# Nanobody interface with a Drosophila acylphosphatase-like protein

The binder covers a surface made of strand residues, part of a helix and a long loop, where hydrophobic side chains lie among polar and charged ones. The target is an acylphosphatase-like domain-containing protein from Drosophila, possibly a single domain of it.

Target sequence: MSLRYELSEPIAVYRVSYKLFLPDVKALMPRAAQKANELNVRGYMTYTQCGYAVSGELEGTQEKLEQMMSWLQQETPKGSELPQFGQYQLQLKPGYDDFFCC

Starting nanobody: QVQLVESGGGLVQAGGSLRLSCAASGYTSSISTMGWYRQAPGKERELVAGINLNVGLTYYADSVKGRFTISRDNAKNTVYLQMNSLKPEDTAVYYCAAPDQFDFDRRYWGQGTQVTVSS

Backbone model:
Amino acid sequence: MSLRYELSEPIAVYRVSYKLFLPDVKALMPRAAQKANELNVRGYMTYTQCGYAVSGELEGTQEKLEQMMSWLQQETPKGSELPQFGQYQLQLKPGYDDFFCC
Amino acid sequence: QVQLVESGGGLVQAGGSLRLSCAASGYTSSISTMGWYRQAPGKERELVAGINLNVGLTYYADSVKGRFTISRDNAKNTVYLQMNSLKPEDTAVYYCAAPDQFDFDRRYWGQGTQVTVSS
């Protein structure tokens, strides 16, 4: 059985760092882990020293990262500091196998 | 280091429109998010709108949603804030800002441009 197939590039995996500002970082972490798992986004989220911000890295396809970043932005309260997302950094291979909170 | 220069402020009647520009120069590869803050006399500076330069994801404060539009021209390293249906309470100095993507605690600021909306 011969098939026609199209050789394509592997789906690119990107990494993005972020920092978000919100009054209740404790409530966000379990919801973010669940959302990351739903989207197959890997990486981590950690508290900053002030307890009013979280930071970390997100890793996944560009489409899934856009969905995750949009969700994270919607979870930040209006009037806080601008959500900060770094540039996409193309990865030669995935660096994370899970999304974890610490 | 990055320099941000705002332009486009001025005096306008209520209901009118203005378009602010923020041109970035210098080491612009160090910024990936830009936004607009405003500060009226005697009030705290507040975030108005923001945009991620990579994906175009935008943010708006509730007070300007539907009236203001942020956009970008990456080839010119410039973001724009289109302000429609202006109200006297929009009167403020508008500042462009961009966090450094390698040091999120560092932020670059423009010098500000005055917007005055008369009734």
């Amino acid at each position: 059985m011969s098939l026609r197939y199209e050789l394509s590039e592997p789906i690119a995996v990107y990494r993005v760092s972020y920092k978000l500002f919100l009054p209740d970082v404790k409530a966000l972490m379990p919801r973010a882990a669940q959302k990351a798992n739903e989207l197959n986004v890997r990486g981590y989220m950690t508290y900053t020293q002030c307890g009013y911000a979280v930071s970390g890295e997100l890793e996944g396809t560009q489409e899934k990262l856009e969905q995750m970043m949009s969700w994270l932005q919607q979870e930040t309260p209006k009037g806080s500091e601008l959500p900060q997302f770094g540039q996409y950094q193309l990865q030669l291979k995935p660096g994370y196998d899970d999304f974890f909170c610490c | 280091q990055v320099q941000l220069v705002e332009s486009g402020g001025g005096l306008v009647q209520a209901g009118g429109s203005l378009r602010l520009s923020c041109a970035a120069s210098g080491y612009t590869s160090s910024i990936s998010t830009m936004g607009w803050y405003r500060q009226a006399p005697g009030k705290e500076r507040e975030l108005v709108a923001g945009i991620n330069l990579n994906v175009g994801l935008t943010y708006y404060a509730d007070s300007v949603k539907g009236r203001f539009t942020i956009s970008r021209d990456n080839a010119k390293n410039t973001v724009y804030l289109q302000m429609n249906s202006l109200k006297p309470e929009d009167t403020a100095v508008y500042y462009c800002a961009a966090p450094d993507q390698f040091d999120f605690d560092r932020r670059y600021w423009g010098q500000g441009t005055q917007v005055t909306v008369s009734s």

The structures and outcomes here are all computed predictions, and no binding has been measured. Residues are numbered sequentially along each chain, without an antibody numbering scheme. Mutations are always in the binder, and each design is compared with its parent, the best design up to that point. CDR1, CDR2 and CDR3 are the nanobody's variable loops.

## CDR2 at the target helix and its surroundings

For the design carrying Thr58→His in CDR2, predicted association with the target is disfavored relative to the parent. Binder Thr58 hydrogen bonds to target Gln73 through its backbone. Histidine has the same backbone atoms, so its larger side chain may be disturbing the local fit, but the mutant's placement is too uncertain to tell. Threonine stays.

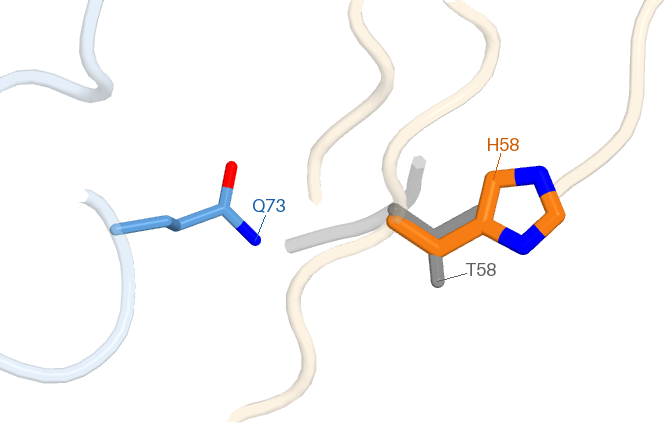
Thr58→His beside target Gln73, with the old side chain in gray, the new one in orange and target residues in blue. Here and below, any dashes link polar atoms that lie close in one sampled model; the text follows the consensus of the predictions, so the two can differ.

Together, Val55→Phe in CDR2 and Gln101→His in CDR3 leave predicted binding about as it is. Binder Phe55 keeps valine's packing against target Met69 and Tyr88 but loses target Glu66. Binder His101 rests on target Gly86, giving up glutamine's packing on target Gln87 and the hydrogen bond to its backbone. Elsewhere, hydrogen bonds form to the backbone of target Leu82 and Phe85, while the salt bridge from binder Asp62 to target Lys78 disappears. Gains and losses may cancel, and neither mutation is kept.

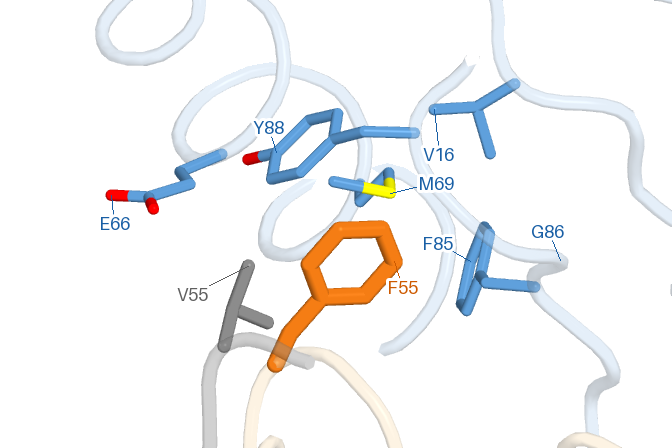
Val55→Phe among target residues including Glu66, Met69, Phe85 and Tyr88.

The expectation for Leu57→Phe in CDR2 is weaker binding. Binder Leu57 lies against the target helix at Met69, Ser70 and Gln73. The mutant has no reliable modelled position, so it is only an inference that a broad, rigid ring fits this spot less well than a branched aliphatic side chain. The parent is unchanged.

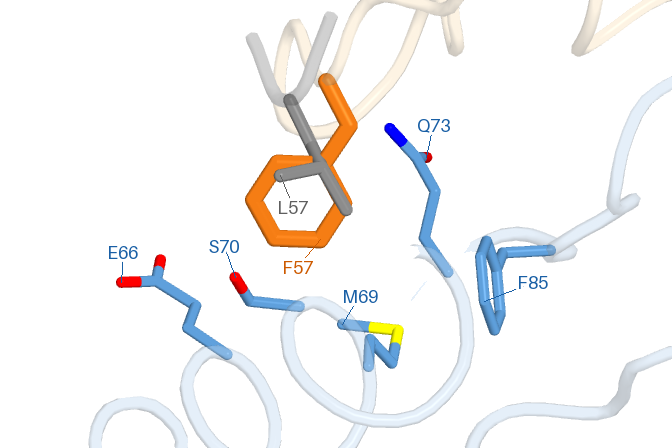
Leu57→Phe with target Glu66, Met69, Ser70, Gln73 and Phe85.

Following Tyr59→Pro in CDR2 and Phe104→Leu in CDR3, predicted binding is greatly reduced. In the parent, binder Tyr59 leans on target Lys78 and hydrogen bonds to the backbone of target Gly79, while binder Phe104 covers target Ser17, Tyr18, Lys19 and Gln84. Both aromatic rings are removed, and proline also restricts the backbone. The resulting complex is uncertain, and this design cannot divide the loss between the mutations. Both are dropped.

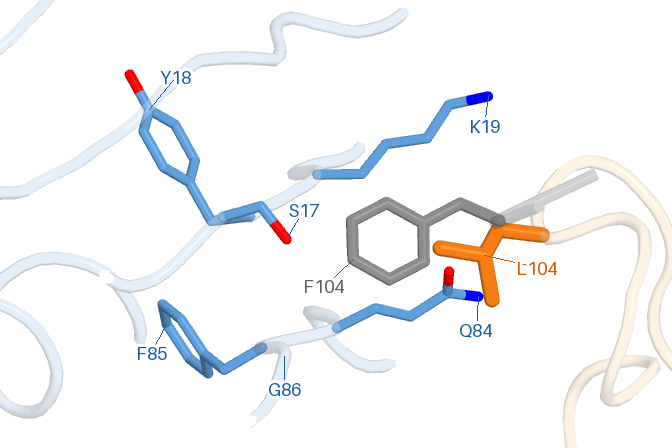
Phe104→Leu with target Ser17 to Lys19 and Gln84 to Gly86.

What Leu57→Ser does to modelled binding is weaken it sharply. Serine is small and polar, and probably cannot replace leucine's packing on target Met69, Ser70 and Gln73, although no dependable structure emerges to show this. Taken with the phenylalanine result, it suggests that the helix needs a hydrophobic partner of a particular size and shape. Leucine is retained.

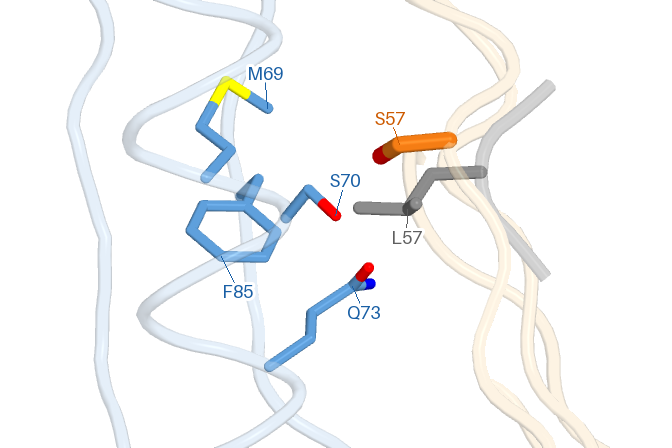
Leu57→Ser facing target Met69, Ser70, Gln73 and Phe85.

## The target loop at Gln84 and Phe85

With Pro99→Val in CDR3, predicted association is favored over the parent. Valine sits against target Gln84 just as proline does, and the new contacts appear elsewhere. Binder Asn52 hydrogen bonds to the backbone of target Phe85, binder Gln101 gains a hydrogen bond to target Gln87, and binder Leu47 reaches target Glu81. Removing proline's backbone constraint may let the loops settle more closely onto the target. This design becomes the parent.

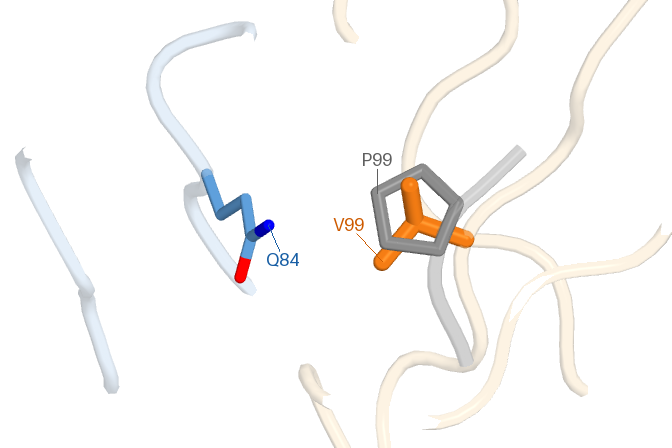
Pro99→Val next to target Gln84.

In CDR2, Asn52→Ile weakens predicted binding. Isoleucine still touches target Phe85, but its hydrocarbon side chain cannot make asparagine's hydrogen bond to that residue's backbone. Binder Ser32 picks up such a bond, yet binder Ser29 and Asn54 lose hydrogen bonds to the target loop, and binder Val55 leaves target Met69. Packing seems a poor substitute for the polar contact here, and the mutation is discarded.

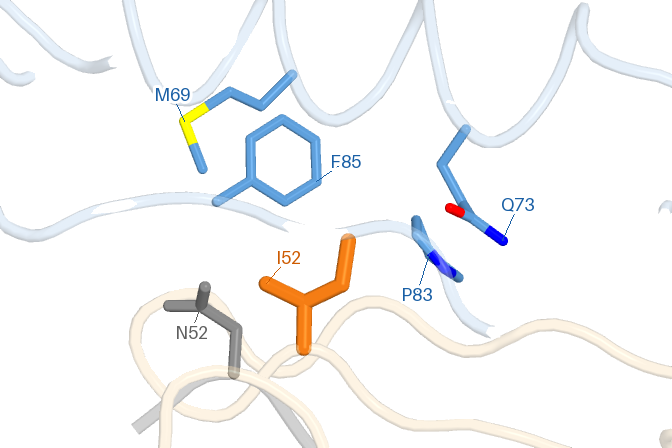
Asn52→Ile with target Met69, Gln73, Pro83 and Phe85.

Asn52→Thr is expected to weaken binding too. Threonine is polar, but it only grazes target Phe85, and the hydrogen bond is again missing. Binder Ser29 and Asn54 also lose contacts with target Gln87, as does binder Leu47 with target Glu81. Both replacements branch close to the backbone and lack an amide, so asparagine's reach and geometry probably matter more than polarity alone. Asparagine stays.

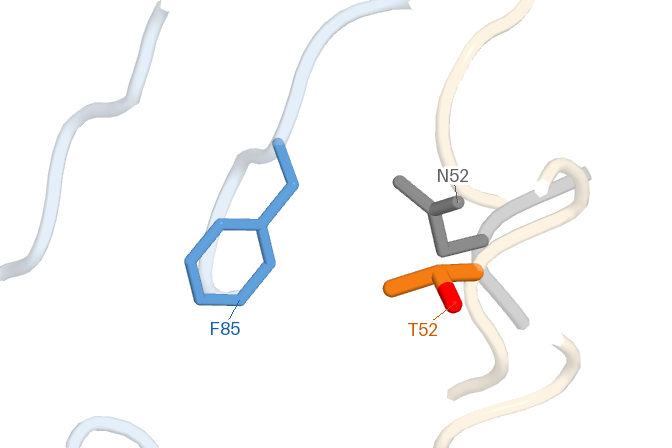
Asn52→Thr beside target Phe85.

## CDR3 at the target strand

Following Phe104→Leu on its own, computed binding is reduced. In the current parent, the ring spans target Ser17, Tyr18 and Lys19 on the strand and Gln84, Phe85 and Gly86 on the loop. Leucine reaches only target Lys19 and Gln84, and a new hydrogen bond from its backbone to the latter apparently does not make up for the lost coverage. The mutation is not kept. The steeper drop when it accompanies Tyr59→Pro suggests that proline adds its own cost, though those designs have different parents.

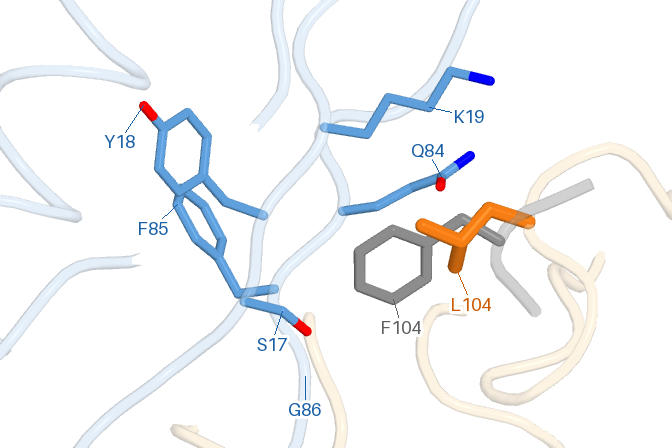
Phe104→Leu against target Ser17, Tyr18, Lys19, Gln84, Phe85 and Gly86.

The predicted effect of Asp105→Lys in CDR3 is to weaken binding severely. Binder Asp105 forms a salt bridge with target Lys19, and the mutation puts a positive charge where that lysine had a negative partner. Lost attraction and added repulsion are a likely explanation, although the mutant cannot be placed on the target with confidence. Aspartate is retained.

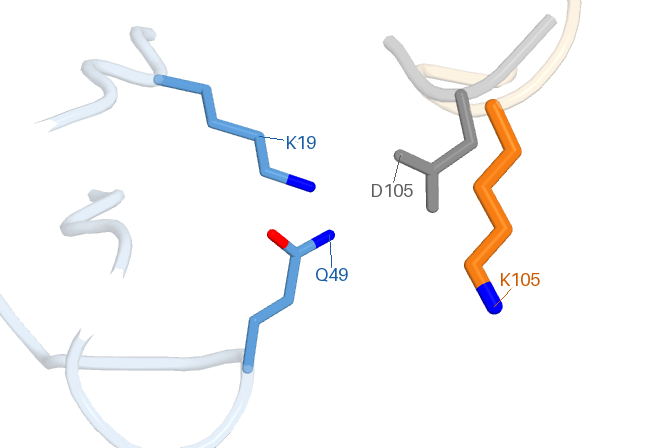
Asp105→Lys laid onto the parent's pose, near target Lys19 and Gln49.

## CDR2 between the target helix and Leu82

For the design carrying Tyr59→Val, modelled association is less favorable than for the parent. Here binder Tyr59 lies against target Lys78 and Leu82, whereas valine touches target Pro83 instead. The backbone hydrogen bond from binder Ser29 to target Gln87 is also lost. Valine is probably too short to cover the part of the loop that the ring reaches, and tyrosine stays.

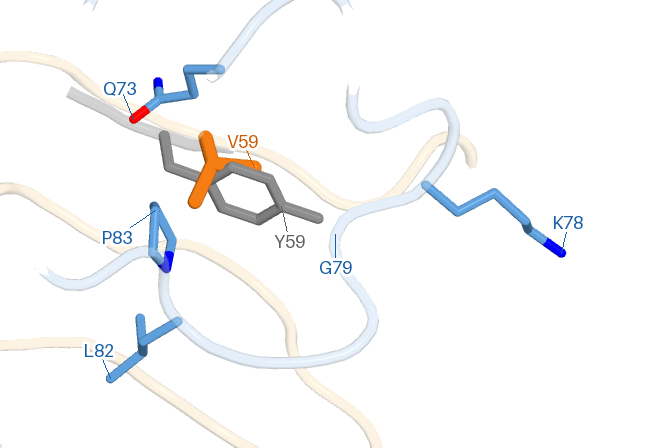
Tyr59→Val with target residues including Lys78, Leu82 and Pro83.

Back at the helix, Leu57→Tyr weakens predicted binding. The parent's leucine nestles among target Met69, Ser70 and Phe85, but tyrosine keeps only the serine contact and loses the hydrophobic partners. Hydrogen bonds from binder Ser29 and Gln101 to target Gln87 go as well. With phenylalanine, serine and tyrosine all disfavored, a medium-sized aliphatic side chain appears to suit this site, and leucine remains.

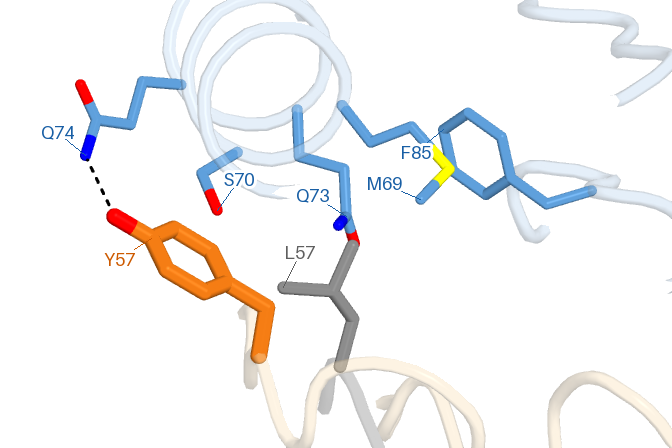
Leu57→Tyr among target Met69, Ser70, Gln73, Gln74 and Phe85.

The expectation for Gly50→Lys with Tyr59→Met, both in CDR2, is much weaker binding. Binder Gly50 makes only glancing contact with target Leu82, while binder Tyr59 packs against that residue and target Lys78. A long, charged lysine might crowd the interface, and methionine might fail to replace the ring. The predicted complex is too uncertain to check either idea, and neither mutation is tested alone. Both are dropped.

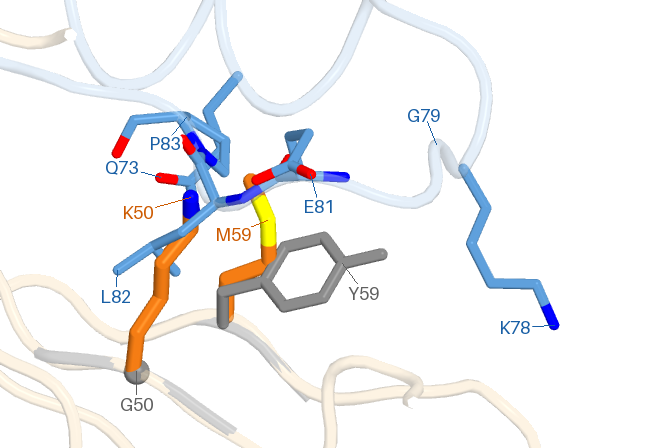
Gly50→Lys and Tyr59→Met laid onto the parent's pose, with target residues including Lys78, Glu81 and Leu82.

## Along the target loop from Glu81 to Gln87

Following Thr33→Ser in CDR1, predicted binding is enhanced. Threonine rests on target Leu82, whereas serine, which keeps the hydroxyl without the methyl group, hydrogen bonds to target Gln84. Binder Ser32 bonds to that glutamine too, and binder Asn54 gains a hydrogen bond to the backbone of target Phe85 and packing on target Gly86. These gains seem to outweigh losing the bond from binder Ser29 to target Gln87 and the salt bridge from binder Asp62 to target Lys78. The mutation joins Pro99→Val in the parent.

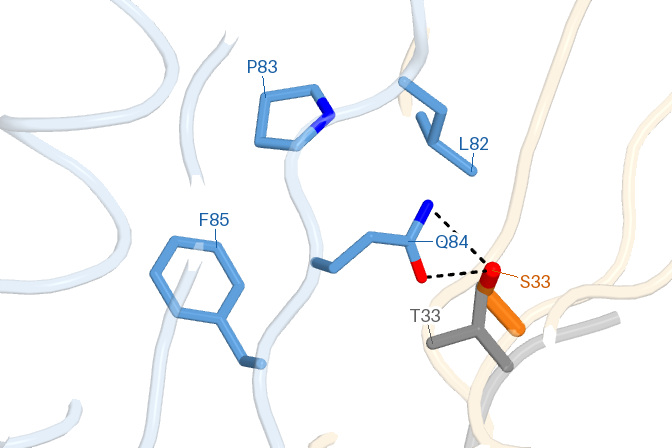
Thr33→Ser beside target Leu82, Pro83, Gln84 and Phe85.

What Arg107→Lys in CDR3 does to computed binding is strengthen it. Either side chain supplies a positive charge and forms a salt bridge with target Glu81. The other changes are losses: a hydrogen bond from binder Gln101 to target Gln87, and packing of binder Phe104 on target Ser17. The contacts do not explain the improvement. Lysine is carried forward.

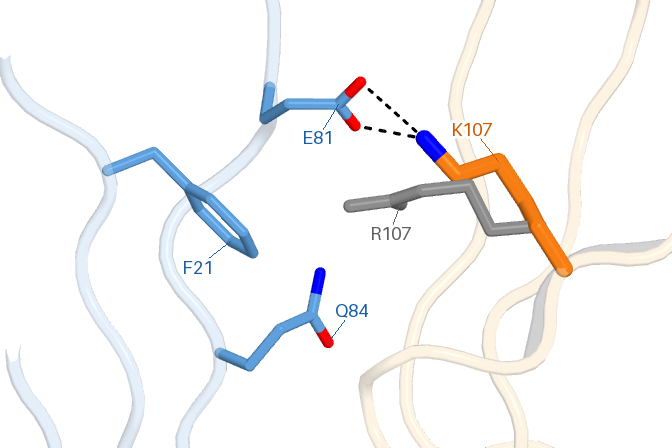
Arg107→Lys with target Phe21, Glu81 and Gln84.

With Asn54→His in CDR2, predicted association is disfavored relative to the parent. Histidine preserves the packing on target Gly86 and Gln87 but loses asparagine's hydrogen bond to the backbone of target Phe85. Binder Phe104 regains target Ser17, apparently without compensating. As at binder position 52, a compact amide seems well suited to the loop's exposed backbone, and asparagine stays.

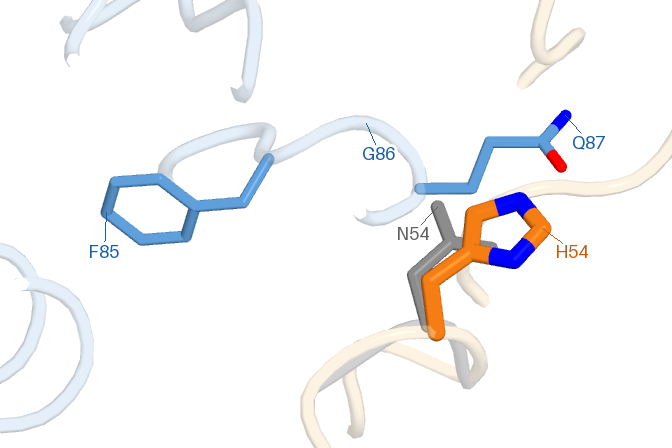
Asn54→His next to target Phe85, Gly86 and Gln87.

Made together, Gly50→Asp in CDR2 and Phe104→Trp in CDR3 strengthen predicted binding. Binder Asp50 packs against target Leu82, which glycine hardly reaches. Binder Trp104 keeps phenylalanine's contacts with target Tyr18, Lys19 and Gln84, and its larger ring system extends over target Ser17, Phe85 and Gly86. Meanwhile, binder Tyr37 loses its hydrogen bond to target Glu81, and binder Tyr59 lets go of target Lys78 and Gly79. Fuller packing plausibly accounts for the gain, but neither mutation can be credited separately. Both are kept.

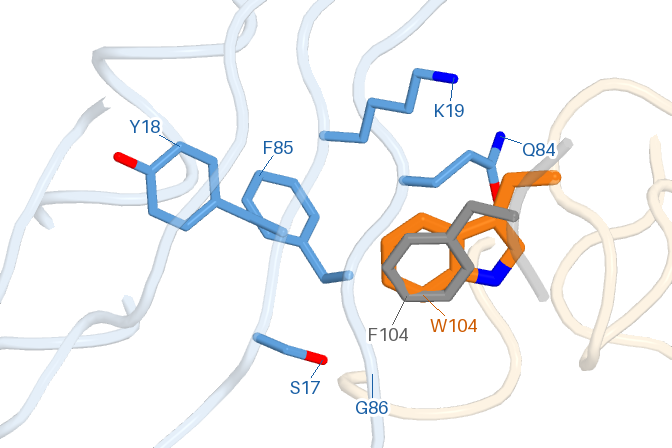
Phe104→Trp over target Ser17, Tyr18, Lys19, Gln84, Phe85 and Gly86.

## The whole interface

The best design overall carries Thr33→Ser, Gly50→Asp, Pro99→Val, Phe104→Trp and Arg107→Lys. It is predicted to bind far better than the starting nanobody, and its interface is modelled with confidence.

Final nanobody: QVQLVESGGGLVQAGGSLRLSCAASGYTSSISSMGWYRQAPGKERELVADINLNVGLTYYADSVKGRFTISRDNAKNTVYLQMNSLKPEDTAVYYCAAVDQFDWDRKYWGQGTQVTVSS

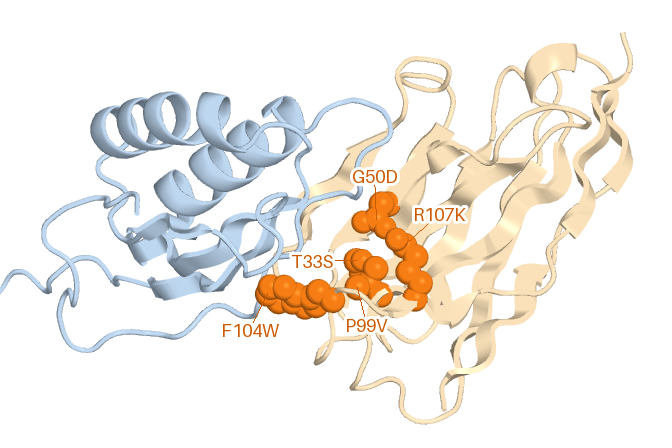
The final complex, with the target in pale blue, the binder in pale orange and side chains that differ from the start as orange spheres.

The predictions favor a binder that matches side-chain shape to each patch of this target. Binder position 104 calls for a broad aromatic ring bridging the strand and loop, while position 57 calls for leucine against the helix and target Phe85. Nearby, binder Val55 meets target Met69, Phe85 and Tyr88, and binder Leu47, Asp50 and Tyr59 gather around target Leu82. The aspartate is supported only in combination with binder Trp104.

Around this packing, the predictions favor complementary charges, with binder Asp105 opposite target Lys19 and binder Lys107 opposite target Glu81. Binder Asp62 also pairs with target Lys78 again in the final complex. Along the target loop, the preferred binder residues are asparagine at 52 and 54, valine at 99 and serine at 33, although the hydrogen bonds seen earlier from positions 52 and 33 are not evident in the final model.

The binder changes to avoid, on these predictions, are reversing the charge at 105, putting an aromatic or small polar residue at 57, trading the rings at 59 or 104 for smaller aliphatic side chains, replacing the amides at 52 or 54, and placing histidine at 58. Lysine at 50 combined with methionine at 59 is also strongly disfavored.